Side-chain swaps in a nanobody directed at a Rikenellaceae pyrophosphokinase

The target is 2-amino-4-hydroxy-6-hydroxymethyldihydropteridine pyrophosphokinase from Rikenellaceae.

Target sequence: MRVALLTGSNAPDRETILQRTAALLVERIGRLVAHSAICTSSAWGFRSERDFANQALLLETELEPEQVLDEALAVEQIVGRDREAESRERELTGERYASRVVDVDIILCEDRVISTPRLRVPHPLMHEREFVLRPLCEIMAAERHPLLGRTIEELYNALKTNAQKI

Starting nanobody, numbered sequentially along the chain: QVQLQESGGGLVQAGGSLRLSCAASRSLSSFYLMNWYRQPPGMQRELVATIFSGGSTYYADSVKGRFTISRDRARNTVYLQMNSLKPEDTGVYYCNAITDADGTLGIDEYWGQGTQVTVSS

A model of the two together, with the target as the first chain:
């Protein structure tokens, strides 16, 4: 099964964090099929207080979707624990932001529609976020959204047109 | 917080129709999407229909052509019109709404308490 993941970090060392996160995801979940560049983005609908970086990954896995979620959460904790062990960064992770250093989100699992208490696929907000659609276009532009029936590229272009309207 | 209240469930003969309503405690424009789910006896919840904020809709294959999701923004209500009902449509129907939690990919999810639909043969 092919799974599309999005990684994100707003830490000062966010590029290094995303590179390590990608390596752990490949080791634990499955073979890397494609990846996007690491892209800087702003939170949709808010003025960013700090920069985010995001990367899209397409993996081939033998895991079931909830097992992929378990491994993604494990990777988030590993990366967060390693940062705390290095301790020089403690004041930079402030209490307001202390939930985690990196986010790993499951965006798509091929054409599957999943709605369990733990997992929503396609991710319900994916079509509303440039920081999701832009990196996904680099690796899967022609793939269709299983609920909306439009390609990733069509969704991205529609979002850009609305955001650039004067 | 958001409250969702379903109504319109009941007992109906096979081939009949029902209209479910889901009243929301705030404007529908604050939701990215709203869903109808159902839980058949002894089974897990399954997605039935979705309406997105832009008006696009999705239907599970088992209900396509028989069910219609719609909304009334003035009444803050989402509907499920269920036609040509079958015994297999029996279950508890839940309204569900999704909002943005953090401006990124975090979501807040709200559920109604459910309304029973029973289709007799």
């Amino acid at each position: 099964m092919r799974v599309a993941l999005l990684t994100g970090s707003n830490a000062p060392d966010r590029e290094t964090i995303l590179q390590r996160t990608a390596a752990l995801l490949v080791e634990r979940i499955g073979r890397l099929v494609a990846h996007s560049a690491i892209c800087t983005s702003s939170a949709w609908g808010f003025r960013s207080e700090r920069d985010f970086a995001n990367q899209a990954l397409l993996l081939e896995t033998e895991l079931e979707p909830e097992q992929v979620l378990d491994e993604a959460l494990a990777v988030e904790q590993i990366v967060g624990r390693d940062r705390e062990a290095e301790s020089r960064e403690r004041e930079l992770t402030g209490e307001r932001y202390a939930s985690r250093v990196v986010d790993v989100d499951i965006i798509l699992c091929e054409d599957r529609v999943i709605s369990t208490p733990r997992l929503r696929v396609p991710h319900p907000l994916m079509h509303e976020r440039e920081f999701v659609l832009r990196p996904l276009c680099e690796i899967m532009a022609a793939e269709r959204h299983p609920l909306l029936g439009r390609t990733i590229e069509e969704l991205y272009n529609a979002l850009k047109t609305n955001a650039q309207k004067i | 917080q958001v409250q969702l209240q379903e109504s319109g469930g009941g007992l109906v003969q096979a081939g009949g129709s029902l209209r479910l309503s889901c009243a929301a405690s705030r404007s529908l424009s604050s939701f990215y999407l709203m869903n109808w789910y159902r839980q058949p006896p002894g089974m897990q919840r399954e997605l039935v229909a979705t309406i997105f904020s832009g008006g696009s809709t999705y239907y599970a294959d088992s209900v396509k052509g028989r069910f219609t999701i719609s909304r009334d923004r003035a009444r803050n209500t989402v509907y499920l019109q269920m036609n040509s009902l079958k015994p297999e449509d029996t279950g508890v129907y839940y309204c569900n709404a999704i909002t943005d939690a953090d401006g990124t990919l975090g979501i807040d999810e709200y559920w109604g308490q459910g309304t029973q639909v029973t289709v007799s043969s």

All structures are computed, and each effect comes from comparing predicted interfaces rather than from measurement.

1. For L33Q with G106T, the predicted outcome is a gain of affinity over the starting design. In the binder's CDR1, Leu33 rests against target Pro124, whereas Gln33 only grazes Pro124 and His127. In CDR3, position 106 skims target Leu125 as either glycine or threonine. Nearby, binder Leu105 gains packing against Leu125, while binder Ile98 loses its packing against Pro124. These contacts do not clearly explain the gain, and neither swap can be credited alone. Both enter the baseline, the design on which the next trial builds.

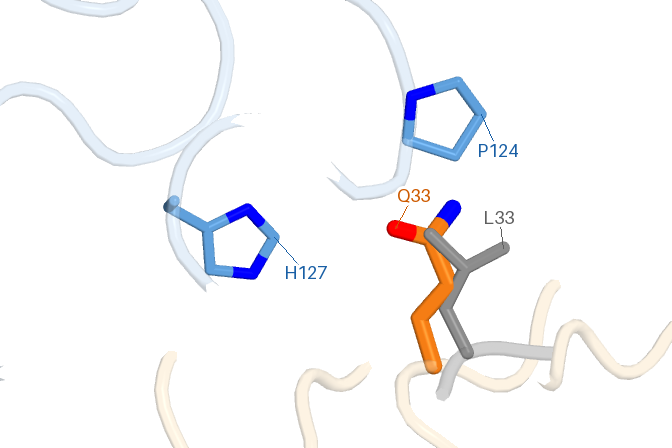
L33Q beside target Pro124 and His127, with the old side chain in gray, the new one in orange and target residues in blue. Each close-up shows one of several predicted models, with close polar atoms joined by dashes; the discussion ignores those that don't recur across predictions.

2. D102F leaves the binder's predicted hold on the target far looser than the baseline's. Asp102, in CDR3, has no stable target contact, yet with phenylalanine there the binder cannot be placed reliably. No lost contact accounts for the result, and the baseline keeps aspartate.

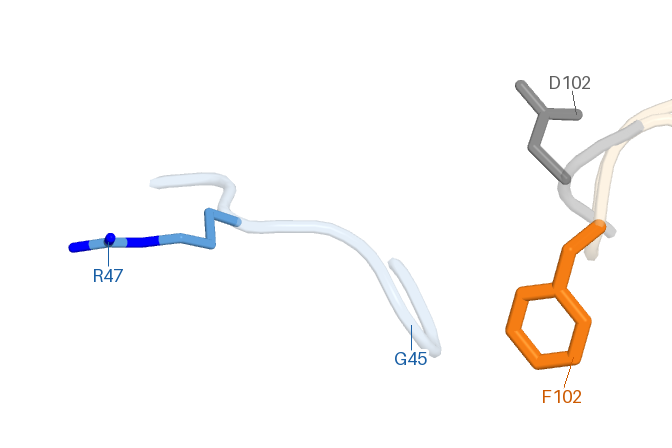
D102F with target Gly45 and Arg47.

3. Swap in G54D and the nanobody is expected to bind more strongly. Gly54, in CDR2, makes no lasting contact, whereas Asp54 forms a salt bridge with target Arg150. The gain probably comes from giving this positive side chain a negative partner, and the swap is carried forward.

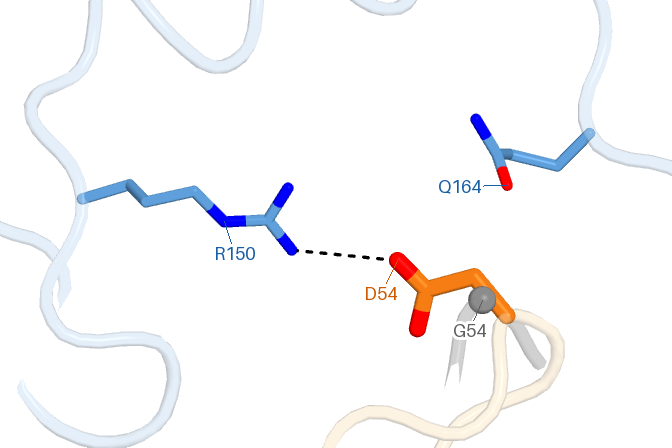
G54D with target Arg150 and Gln164.

4. Modelled binding by the Y32S variant surpasses that of the baseline. Tyr32, in CDR1, lies against target Leu125 and Glu128. Serine gives up that packing and hydrogen bonds to Glu128, while binder Ser53 loses its own bond to that residue. A polar partner may suit the glutamate better than an aromatic ring does, although the exchange of bonds leaves the reason uncertain. Ser32 joins the baseline.

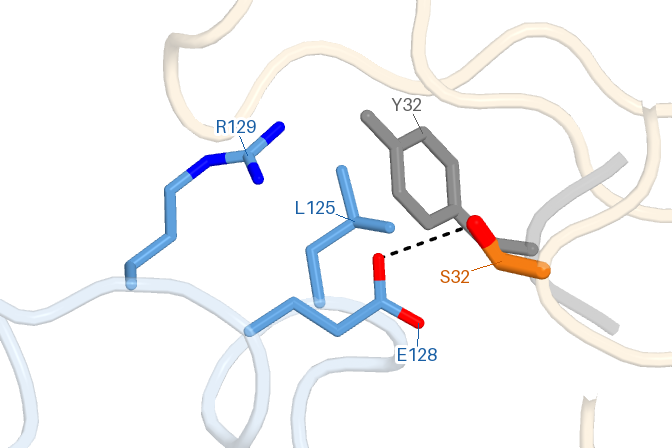
Y32S with target Leu125, Glu128 and Arg129.

5. Set against the baseline, Q33L with T104Y has the advantage in predicted binding. The restored Leu33 again rests on target Pro124. In CDR3, Thr104 offers only a backbone hydrogen bond to target Arg129. Tyr104 keeps it, packs against target Phe52, Asp103 and Phe131, and hydrogen bonds to target Asn54. Binder Asp100 also gains contact with target Leu125. A hydroxyl-bearing ring plausibly suits this mixed aromatic and polar site, though the trial does not separate the swaps. Both are kept.

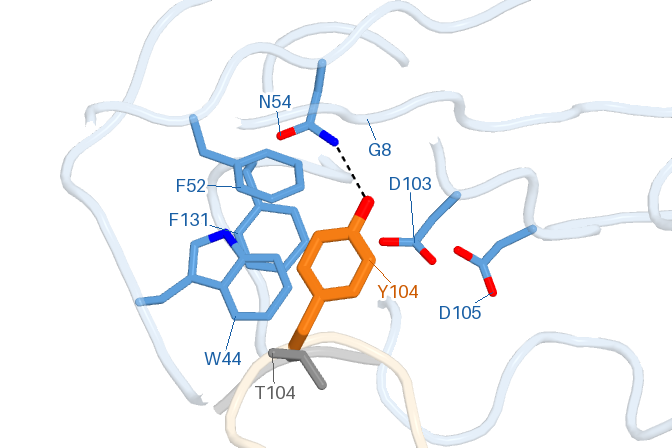
T104Y among target residues including Phe52, Asn54, Asp103 and Phe131.

6. For Y104L with L105R, the predicted outcome is a large loss of affinity. Binder Leu105 normally sits against target Asp105, His123, Phe131 and Val132, with a backbone hydrogen bond to His123. In the variant the binder shifts: Leu104 has no stable contact, and Arg105 takes over the tyrosine's partners, target Phe52, Phe131 and Asn54. A charged side chain may be unsuited to the leucine's largely nonpolar site, but either swap could contribute. Neither is retained.

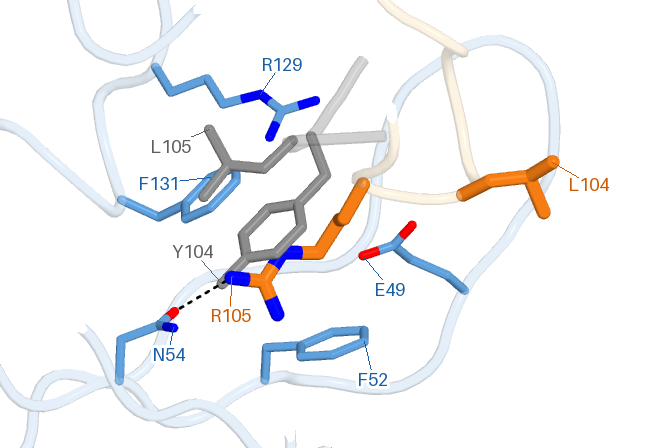
Y104L and L105R, with the old binder laid onto the new pose, near target Phe52, Asn54, Arg129 and Phe131.

7. F52L makes the computed hold on the target much looser. The binder's Phe52, in CDR2, spans target His127, Leu147 and Leu148, while leucine reaches only His127. Binder Tyr58 picks up contact with Leu148 without making good the loss. This patch appears to need the breadth of the phenyl ring, which stays in the baseline.

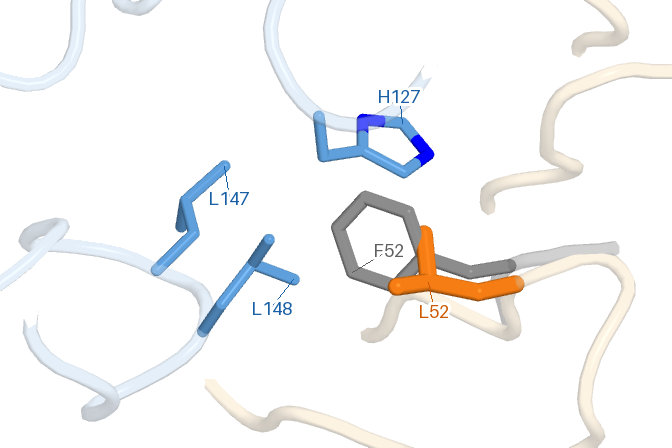
F52L with target His127, Leu147 and Leu148.

8. With D100I and L105I swapped in, the nanobody is predicted to be a far weaker binder. In the baseline's CDR3, Asp100 contacts target Leu125 and forms a salt bridge with Arg129, while Leu105 occupies the site around target His123, Phe131 and Val132. The variant has no dependable placement, so its contacts are unknown. Removing the charge, moving the side-chain branch closer to the backbone at 105, or both could be responsible. The pair is discarded.

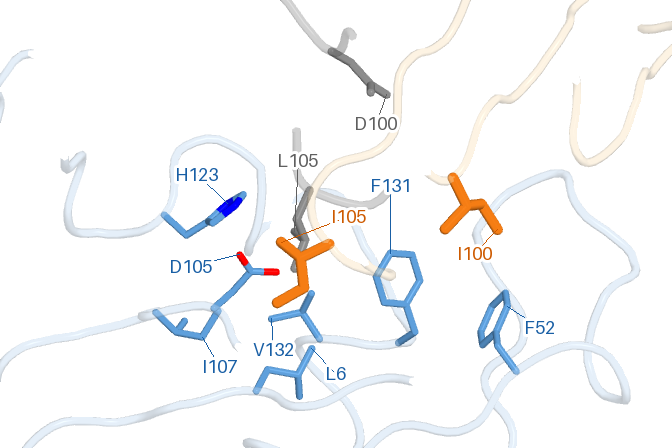
D100I and L105I with target residues including Asp105, His123, Phe131 and Val132.

9. Predicted binding by the D102Y variant trails that of the baseline. Binder Asp102 now brushes target Gly45 and Phe46, and tyrosine brushes only Phe46. Such marginal contacts explain little. Since phenylalanine also fares poorly here, an aromatic residue may disturb the loop's conformation. Asp102 remains.

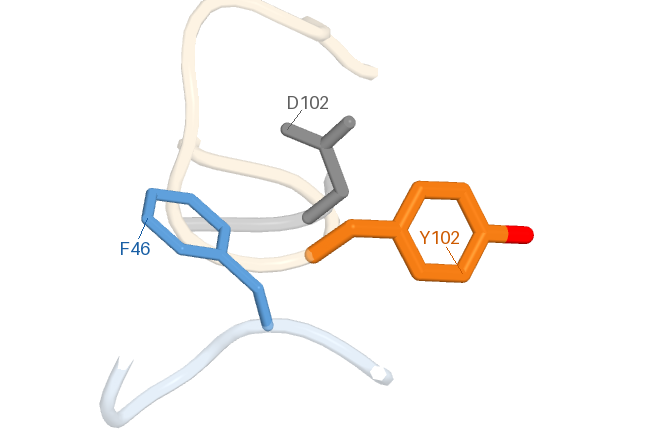
D102Y beside target Phe46.

10. Between Y104K and the baseline, the advantage in computed binding goes to the baseline. Lysine preserves the backbone bond to target Arg129 and lies against target Phe46, but loses the tyrosine's contacts with target Phe52, Asn54, Asp103 and Phe131. This isolated swap supports the inference that filling that site matters, and Tyr104 is kept.

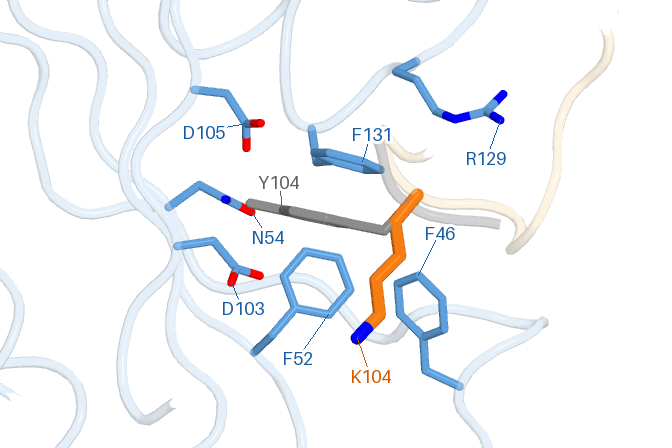
Y104K with target residues including Phe46, Phe52, Asn54 and Phe131.

11. For F52W with T106F, the prediction is a loss of affinity. Trp52 meets the same target residues as phenylalanine, namely His127, Leu147 and Leu148. Phe106 packs against target Arg100, where threonine only skims Leu125. However, binder Leu33 and Ile107 both lose their packing against target Pro124. The added bulk may unsettle that region, though neither swap can be singled out. The baseline is unchanged.

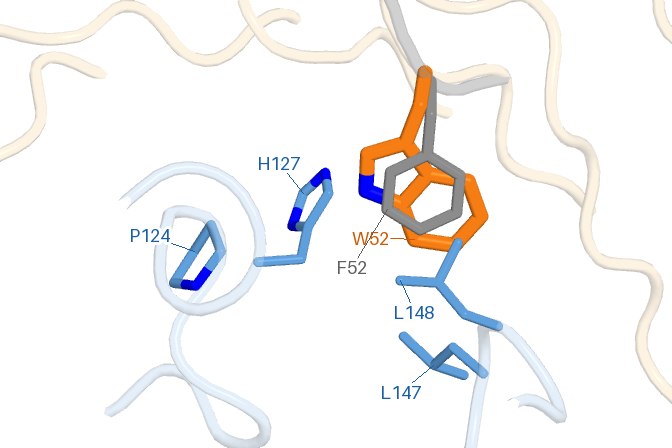
F52W with target Pro124, His127, Leu147 and Leu148.

12. I98P with G103S, both in CDR3, leaves the modelled hold far looser. Pro98 contacts target Pro124 as isoleucine does, but Ser103 lacks the glycine's backbone hydrogen bond to target Arg129. Binder Leu33 and Asp100 lose their packing against target Pro124 and Leu125, respectively, and framework Tyr37 loses its hydrogen bond to target Ser115. New contacts from binder Ser32 and Leu105 do not compensate. Both swaps restrict backbone freedom and may reshape the loop, and neither is adopted.

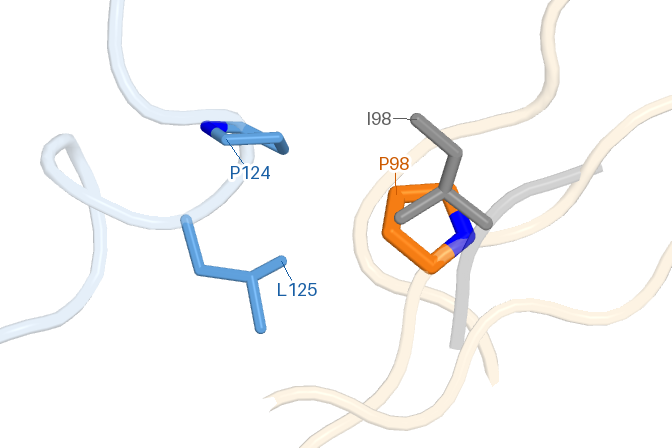
I98P with target Pro124 and Leu125.

13. Swap in S32R and Y58F and the nanobody is expected to bind about as well as the baseline. Ser32 by now only grazes target Leu125 and Glu128, whereas arginine lies along Leu125 and forms a salt bridge with Glu128. In CDR2, position 58 contacts target Leu147 with or without its hydroxyl. Binder Ile107 loses its packing against target Pro124, so gains and losses may cancel. The baseline stands.

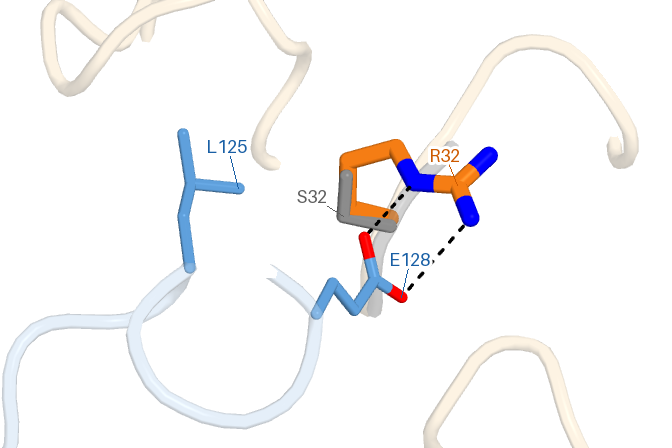
S32R with target Leu125 and Glu128.

14. Computed binding by the variant carrying S32R and Y104R resembles that of the baseline. Arg32 again engages target Leu125 and Glu128, and binder Ile107 again loses its packing against target Pro124. Arg104 reproduces the tyrosine's packing against target Phe52 and Phe131 and its bonds to Asn54 and Arg129, though not the Asp103 contact. Its flat guanidinium group may imitate the ring in a way lysine cannot, but a contribution from Arg32 cannot be excluded. Neither swap is carried forward.

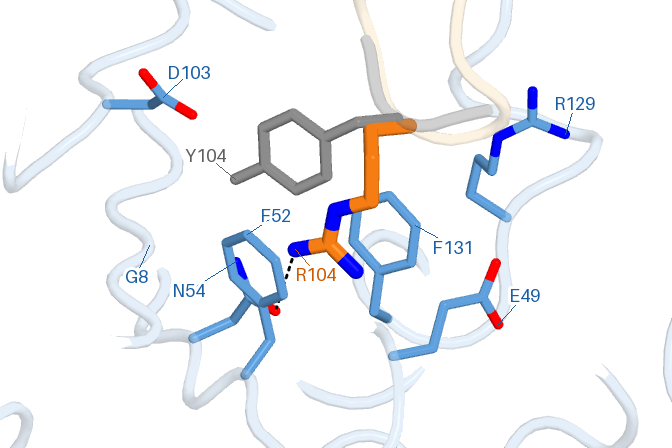
Y104R with target residues including Phe52, Asn54, Arg129 and Phe131.

15. Comparing D102G plus Y104T with the baseline, predicted binding favors the baseline. Gly102 loses the aspartate's faint contact with target Gly45 and Phe46, and Thr104 retains only the backbone bond to target Arg129. Vacating the tyrosine's site is a plausible cause, as with lysine, although the glycine may contribute. Both swaps are dropped.

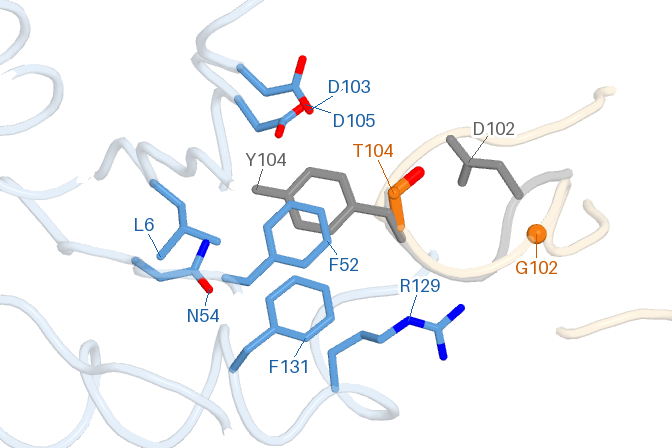
D102G and Y104T with target residues including Phe52, Asn54, Arg129 and Phe131.

The best design overall is the baseline reached in trial 5, which carries Y32S, G54D, T104Y and G106T, with position 33 returned to leucine. Its interface is modelled with confidence, and it is predicted to bind far better than the starting design.

Final sequence: QVQLQESGGGLVQAGGSLRLSCAASRSLSSFSLMNWYRQPPGMQRELVATIFSDGSTYYADSVKGRFTISRDRARNTVYLQMNSLKPEDTGVYYCNAITDADGYLTIDEYWGQGTQVTVSS

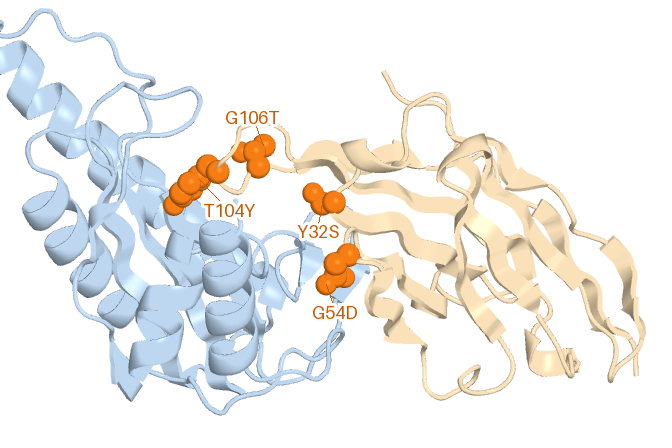
The final complex, with the target in pale blue, the binder in pale orange and the side chains that differ from the start as orange spheres.

Against this target, the predictions favor an interface carried by CDR3 and CDR2. Binder position 104 suits a flat, hydrogen-bonding side chain, tyrosine or possibly arginine, that reaches target Phe52, Asn54 and Phe131. Around it, the favored design places Leu105 against target His123, Phe131 and Val132, and directs Asp100 and the Gly103 backbone toward target Arg129, although these positions are tested only in paired swaps. In CDR2, the predictions favor phenylalanine at 52 across target His127, Leu147 and Leu148, and aspartate at 54 opposite target Arg150. In CDR1, serine is preferred to tyrosine at 32.

Supporting contacts come from binder Leu33, Ile98 and Ile107 around target Pro124, and from binder Tyr37, Ser53, Tyr58 and Glu109 with target Ser115, Glu128, Leu147 and Arg120, respectively. The predictions argue against aromatic residues at binder position 102, leucine at 52 and lysine at 104. They also disfavor combinations that replace Leu105, add bulk at both 52 and 106, or restrict the CDR3 backbone at 98 and 103.